A nanobody against a TonB C-terminal domain

The target was a TonB C-terminal domain-containing protein from unclassified Elusimicrobiota.

Target sequence: MGNRRILKRVSPVSPDWVATRSLDLTVTVRFQVLPDGRVKPGAVIQKTSGFPDIDTRAIKALSQWRFQPVEAKAGAAEVWGRVTFRFTS

Starting nanobody, numbered sequentially along the chain: QVQLVESGGGLVQTGGSLRLSCAASGRTSSTKIIGWFRQAPGKEREFVSSIILELGIQFYANSVKGRFTISRDNAKNTVYLQMNSLKAEDTAVYYCAALRNSYRRFLDSSSYDYWGQGTQVTVSS

All the structures and binding outcomes here were predicted by computer, and none was measured.

1. The first mutant carried E54→D/L55→A in the nanobody's CDR2. Bottom line: poorer predicted binding than the starting design, our reference. E54 had formed a salt bridge with target K60, while L55 lay against target helix residues T56, I59 and K60. D54 found no steady partner and A55 only grazed T56, so either loss could have mattered.

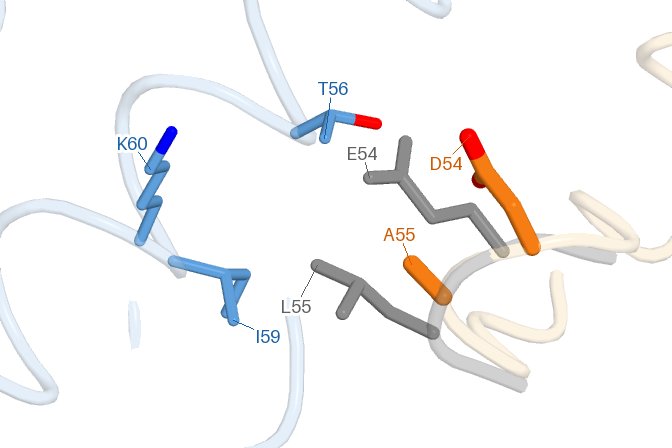
E54→D/L55→A beside T56, I59 and K60, with old side chains gray, new ones orange and target residues blue. The close-ups each come from a single predicted structure, whose polar contacts are dashed; the text counts only contacts that most of the models share.

2. The L55→W mutant was predicted to bind less avidly than the reference. Tryptophan met the same target residues as leucine, T56, I59 and K60, so the contacts did not explain the decline. Perhaps the broad, rigid ring fitted the helix less comfortably.

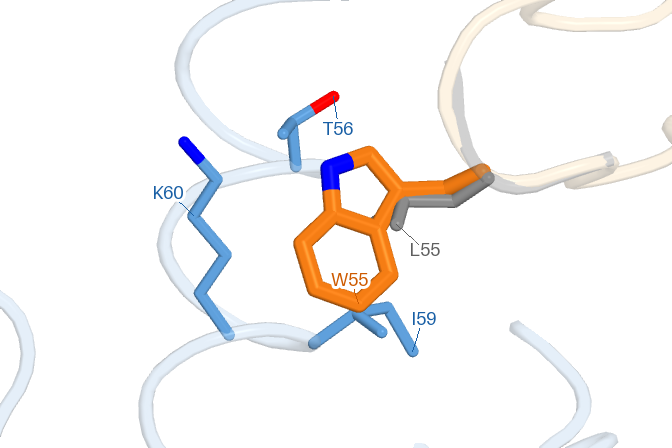
L55→W with target T56, I59 and K60.

3. E54→S/F106→Q was one to drop, with far worse predicted binding. S54 lost the bridge to target K60. In CDR3, F106 had nestled against target T48, G50, F51 and P52. Glutamine kept P52 and the backbone hydrogen bond with G50, and added hydrogen bonds to T48 and D55. Those apparently could not repay the loss of ring and charge together.

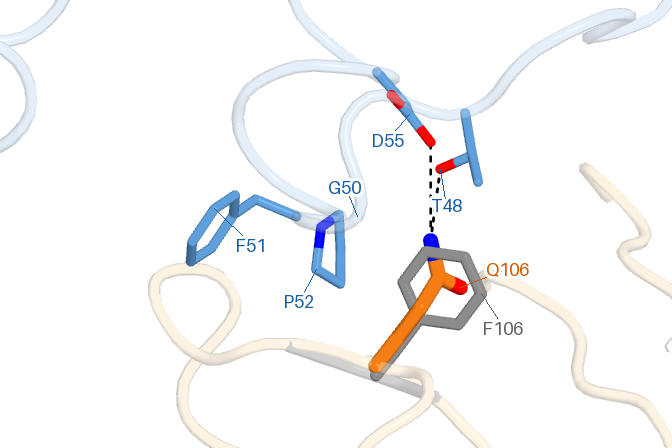
F106→Q with target T48, G50, F51, P52 and D55.

4. For predicted binding, L99→N in CDR3 was detrimental. Leucine had only brushed target P52, and asparagine made no steady contact. Notice, though, that the nanobody's Y103 also came away from target D53, suggesting that L99 helped hold CDR3 in shape.

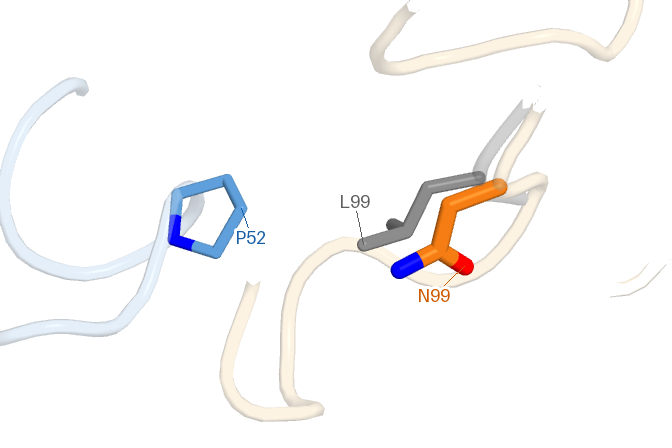
L99→N with target P52.

5. Bottom line on S102→P/L107→K, both in CDR3: improved predicted binding, and this pair became the reference. P102 preserved serine's packing and backbone hydrogen bond with target D53. K107 lightly touched target T48, where leucine had made no steady contact. Proline may have stiffened the loop, but neither substitution was tested alone.

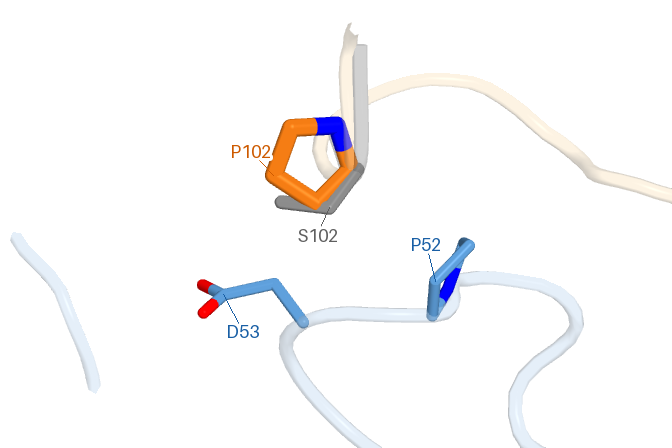
S102→P with target P52 and D53.

6. The I52→Y/L99→I mutant was expected to bind less avidly than the new reference. In CDR2, tyrosine kept isoleucine's contact with target P52 and added packing and a hydrogen bond with target D55. Meanwhile I99 lost its light touch on P52, and the nanobody's F106 left target F51. A disturbed CDR3 may have outweighed the new bond.

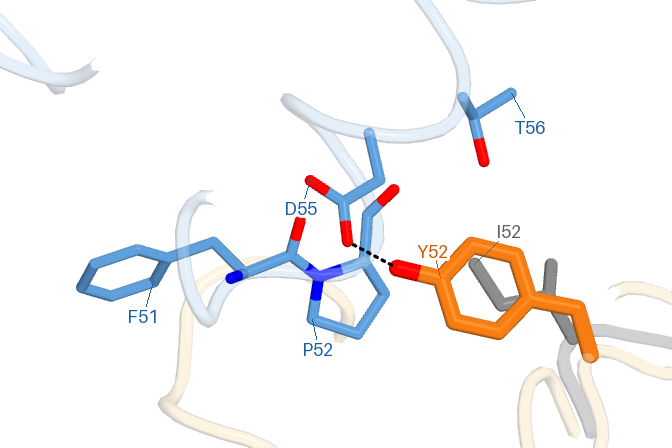
I52→Y with target F51, P52, D55 and T56.

7. Y103→V in CDR3 brought no predicted gain or loss, and the reference stayed. Like tyrosine, valine rested against target W17 and D53 and hydrogen-bonded to R21 through its backbone. The aromatic ring therefore seemed dispensable.

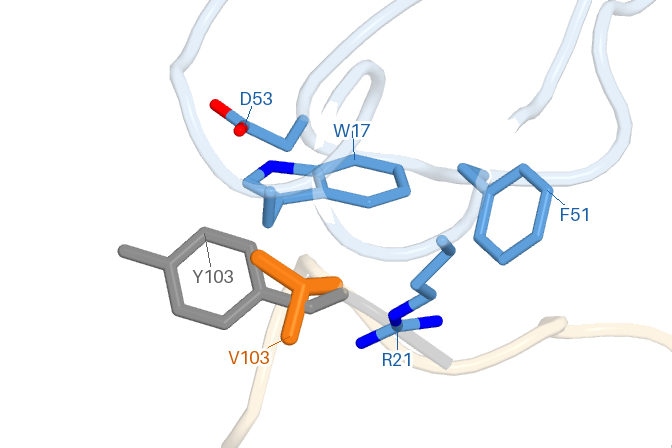
Y103→V with target W17, R21, F51 and D53.

8. For predicted binding, I57→V in CDR2 was about neutral and was not kept. Isoleucine had spanned I45 on a target strand and I59 on the helix. The shorter valine reached only I45, and the nanobody's I52 slipped off target P52. Slightly thinner packing appeared tolerable here.

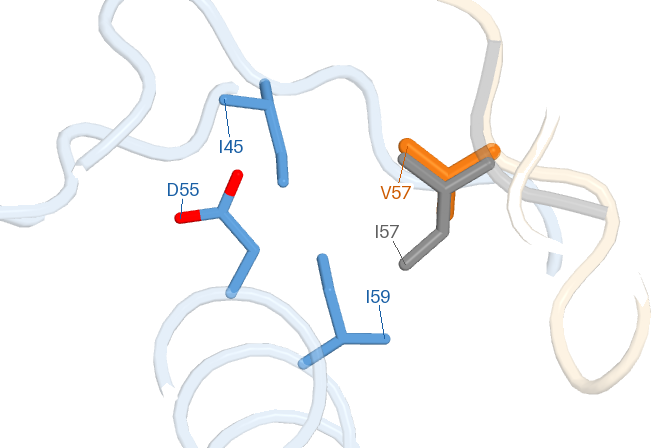
I57→V with target I45, D55 and I59.

9. Bottom line on L55→T/I57→Y: much poorer predicted binding. T55 gave up leucine's hold on target T56 and I59. Y57 kept I59 but traded I45 for target A43, and the nanobody's I52 again lost P52. Together, a small polar residue and a bulky ring probably spoiled CDR2's hydrophobic fit.

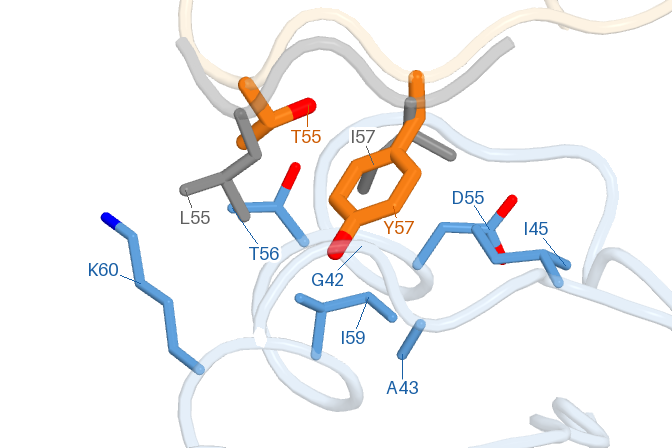
L55→T/I57→Y with target A43, I45, T56, I59 and K60.

10. The E54→Q/L99→Y mutant was predicted to bind far less avidly than the reference. Uncharged glutamine could not form the salt bridge and merely skimmed target T56 and K60. Y99 brushed target P52 as leucine had, but the nanobody's F106 lost target F51. The damage could have come from either loop, or both.

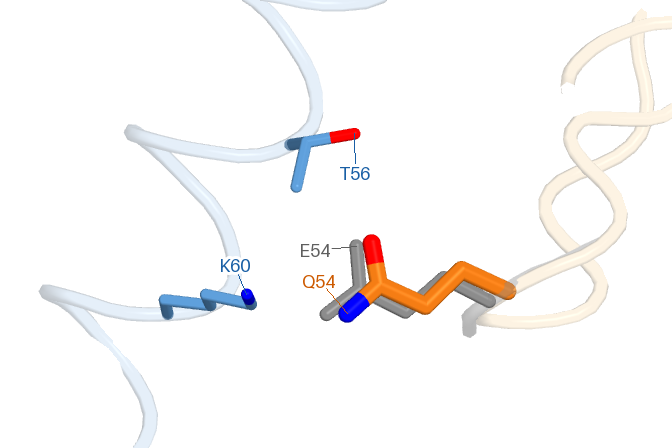
E54→Q with target T56 and K60.

11. E54→D/F59→L, both in CDR2, left predicted binding about the same and was set aside. This time D54 did bridge to target K60, so aspartate could reach, at least in this setting. F59 had covered target I45, T48 and D55, whereas leucine retained only I45, and the nanobody's L55 lost T56. The phenyl ring did not seem essential.

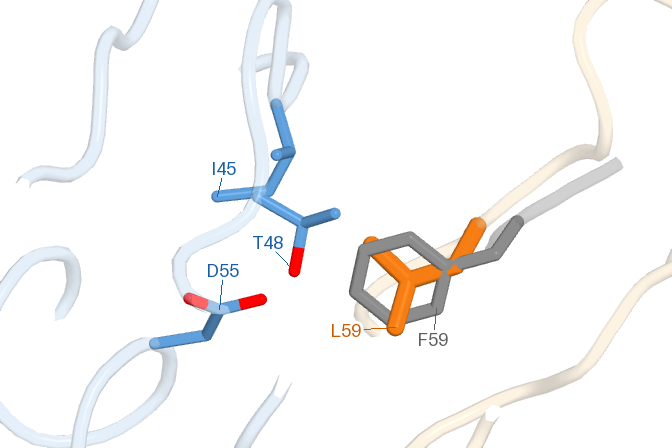
F59→L with target I45, T48 and D55.

12. For predicted binding, R105→S in CDR3 was severely detrimental. Arginine had lain against target F51. Serine still touched F51 and even gained a hydrogen bond to the backbone of target G50, so the contacts alone did not account for the fall. A long, positive side chain may have suited that aromatic ring much better.

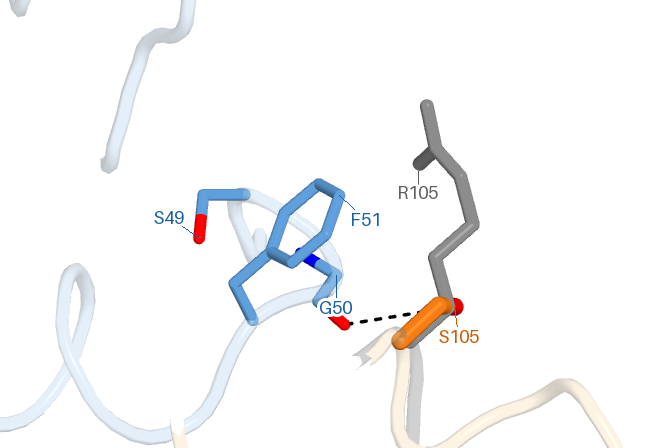
R105→S with target S49, G50 and F51.

13. Bottom line on F59→H: improved predicted binding, making this the reference. Histidine still packed against target I45 and T48, but now hydrogen-bonded to D55, which phenylalanine had simply leaned on. Nearby, target T56 passed from the nanobody's L55 to its I57. Offering a polar partner to the acidic D55 was the likely benefit.

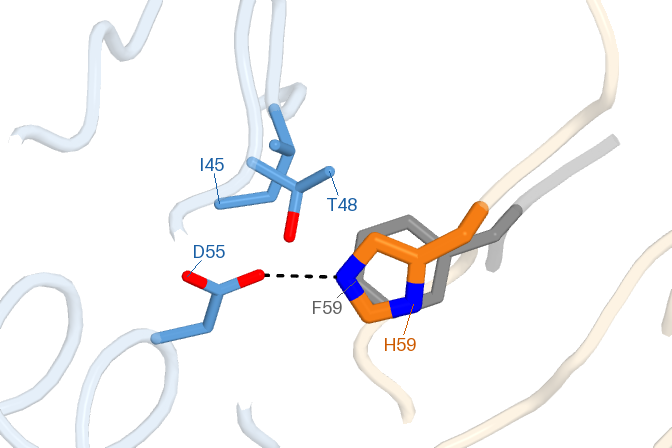
F59→H with target I45, T48 and D55.

14. The P102→R/F106→H mutant was expected to bind far less avidly than the reference. R102 kept proline's contacts with target D53 and added a salt bridge to it. H106 retained target T48, G50 and P52, with a hydrogen bond to the G50 backbone, but lost F51. The nanobody's Y103 also lost its bond to target R21. Again, a new polar contact failed to rescue a mutant lacking F106, though losing proline may have contributed.

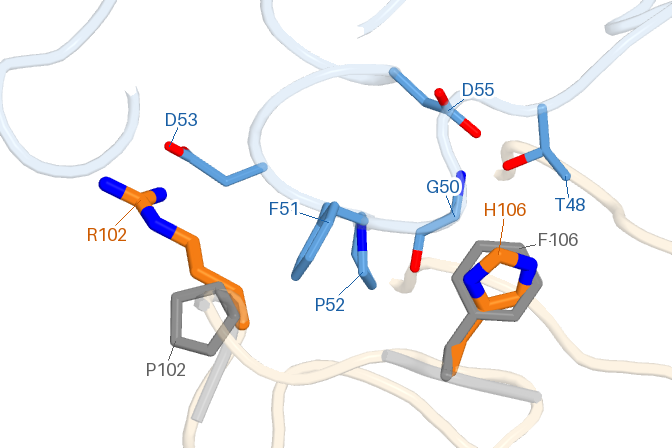
P102→R/F106→H with target T48, G50, F51, P52 and D53.

15. I52→V/R104→K was a drop, with worse predicted binding. Valine lost target P52 and only grazed T56, while the nanobody's I57 came off T56. In CDR3, K104 skimmed target G50, F51 and P52 just as arginine had. The contacts pointed toward the shortened residue 52, without proving it responsible.

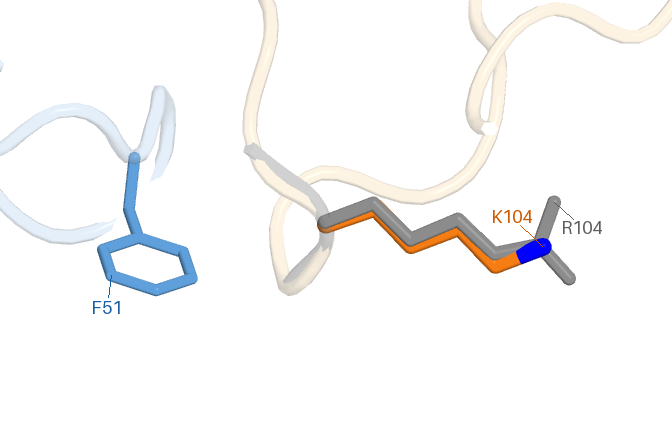
R104→K with target F51.

16. For predicted binding, Y103→P was strongly detrimental. Proline kept target W17 and the backbone bond to R21 but lost D53, and the neighboring P102 lost its own backbone bond with D53. Since valine had been tolerated here, the likely problem was proline's constraint on the backbone.

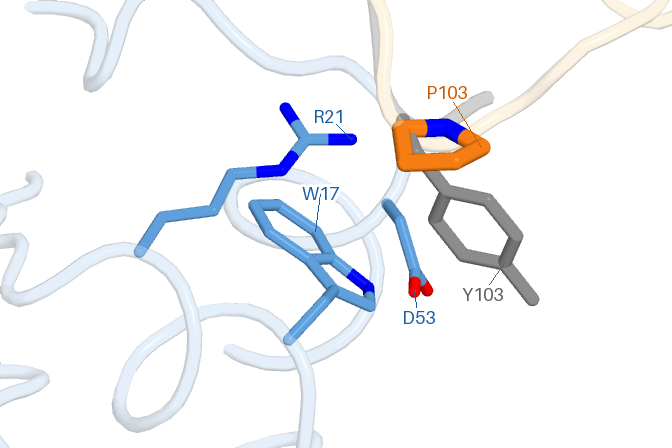
Y103→P with target W17, R21 and D53.

17. Bottom line on L55→G: poorer predicted binding. Leucine had been resting on target I59 and K60, and glycine, with no side chain, made no steady contact. Recall that tryptophan had also fared worse, which suggested that this spot favored a medium-sized hydrophobic residue.

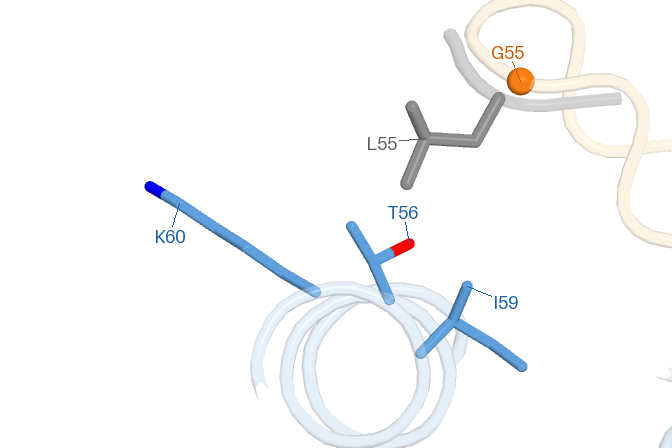
L55→G with target T56, I59 and K60.

18. The I33→L/R104→K mutant was predicted to bind more avidly and became the reference. In CDR1, leucine sat on target P52 as isoleucine had. K104 kept its glancing contacts with target G50, F51 and P52, while the nanobody's H59 lost T48. These contacts did not explain the gain, and neither substitution was tested alone.

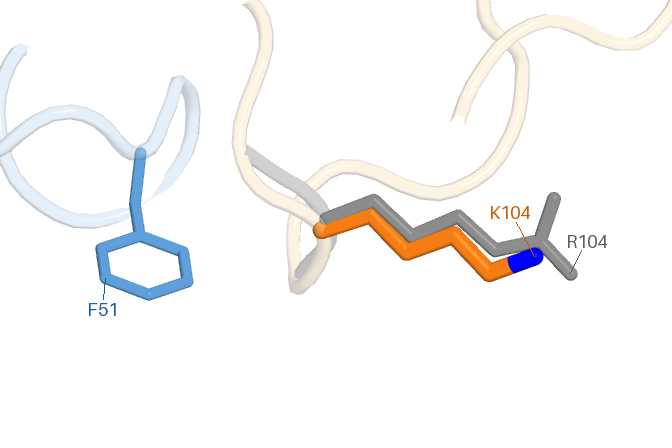
R104→K with target F51.

That last mutant was the best overall. It carried I33→L/F59→H/S102→P/R104→K/L107→K and was predicted to bind far better than the starting nanobody, with a confidently modelled interface.

Final sequence: QVQLVESGGGLVQTGGSLRLSCAASGRTSSTKLIGWFRQAPGKEREFVSSIILELGIQHYANSVKGRFTISRDNAKNTVYLQMNSLKAEDTAVYYCAALRNPYKRFKDSSSYDYWGQGTQVTVSS

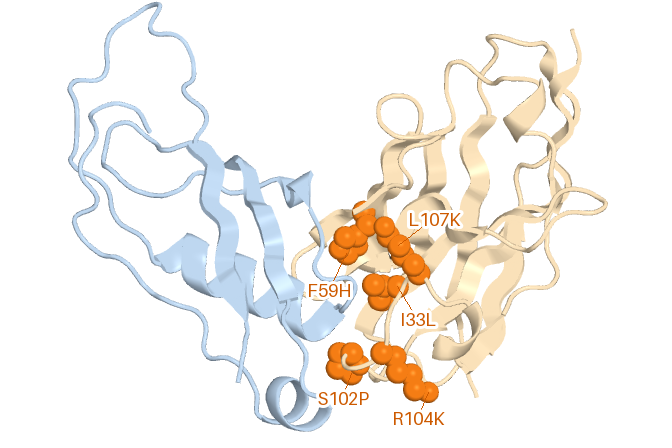
The final complex, with the target pale blue, the nanobody pale orange and side chains that differ from the start shown as orange spheres.

So what did this target want? The predictions favored nonpolar cover around target P52, supplied by the nanobody's L33, I52, L99 and F106. They favored phenylalanine at 106 and arginine at 105 against the target loop bearing G50 and F51. Backbone hydrogen bonds ran from nanobody 102, 103 and 106 to target D53, R21 and G50, respectively. Proline was accommodated at 102, while 103 accepted tyrosine or valine.

In CDR2, the predictions favored an acid at 54 facing target K60, leucine at 55 against the helix, and isoleucine or valine at 57 beside target I45. Histidine at 59, hydrogen-bonding to target D55, was the only improvement traced to a single substitution.

They disfavored glycine or tryptophan at 55, asparagine at 99, proline at 103 and serine at 105. Mutants that removed the charge at 54, replaced I52 or made 106 polar also fared worse, though always with a second substitution present. Above all, an extra hydrogen bond or salt bridge did not improve predicted binding when the fit around target F51 and P52 was altered along with it.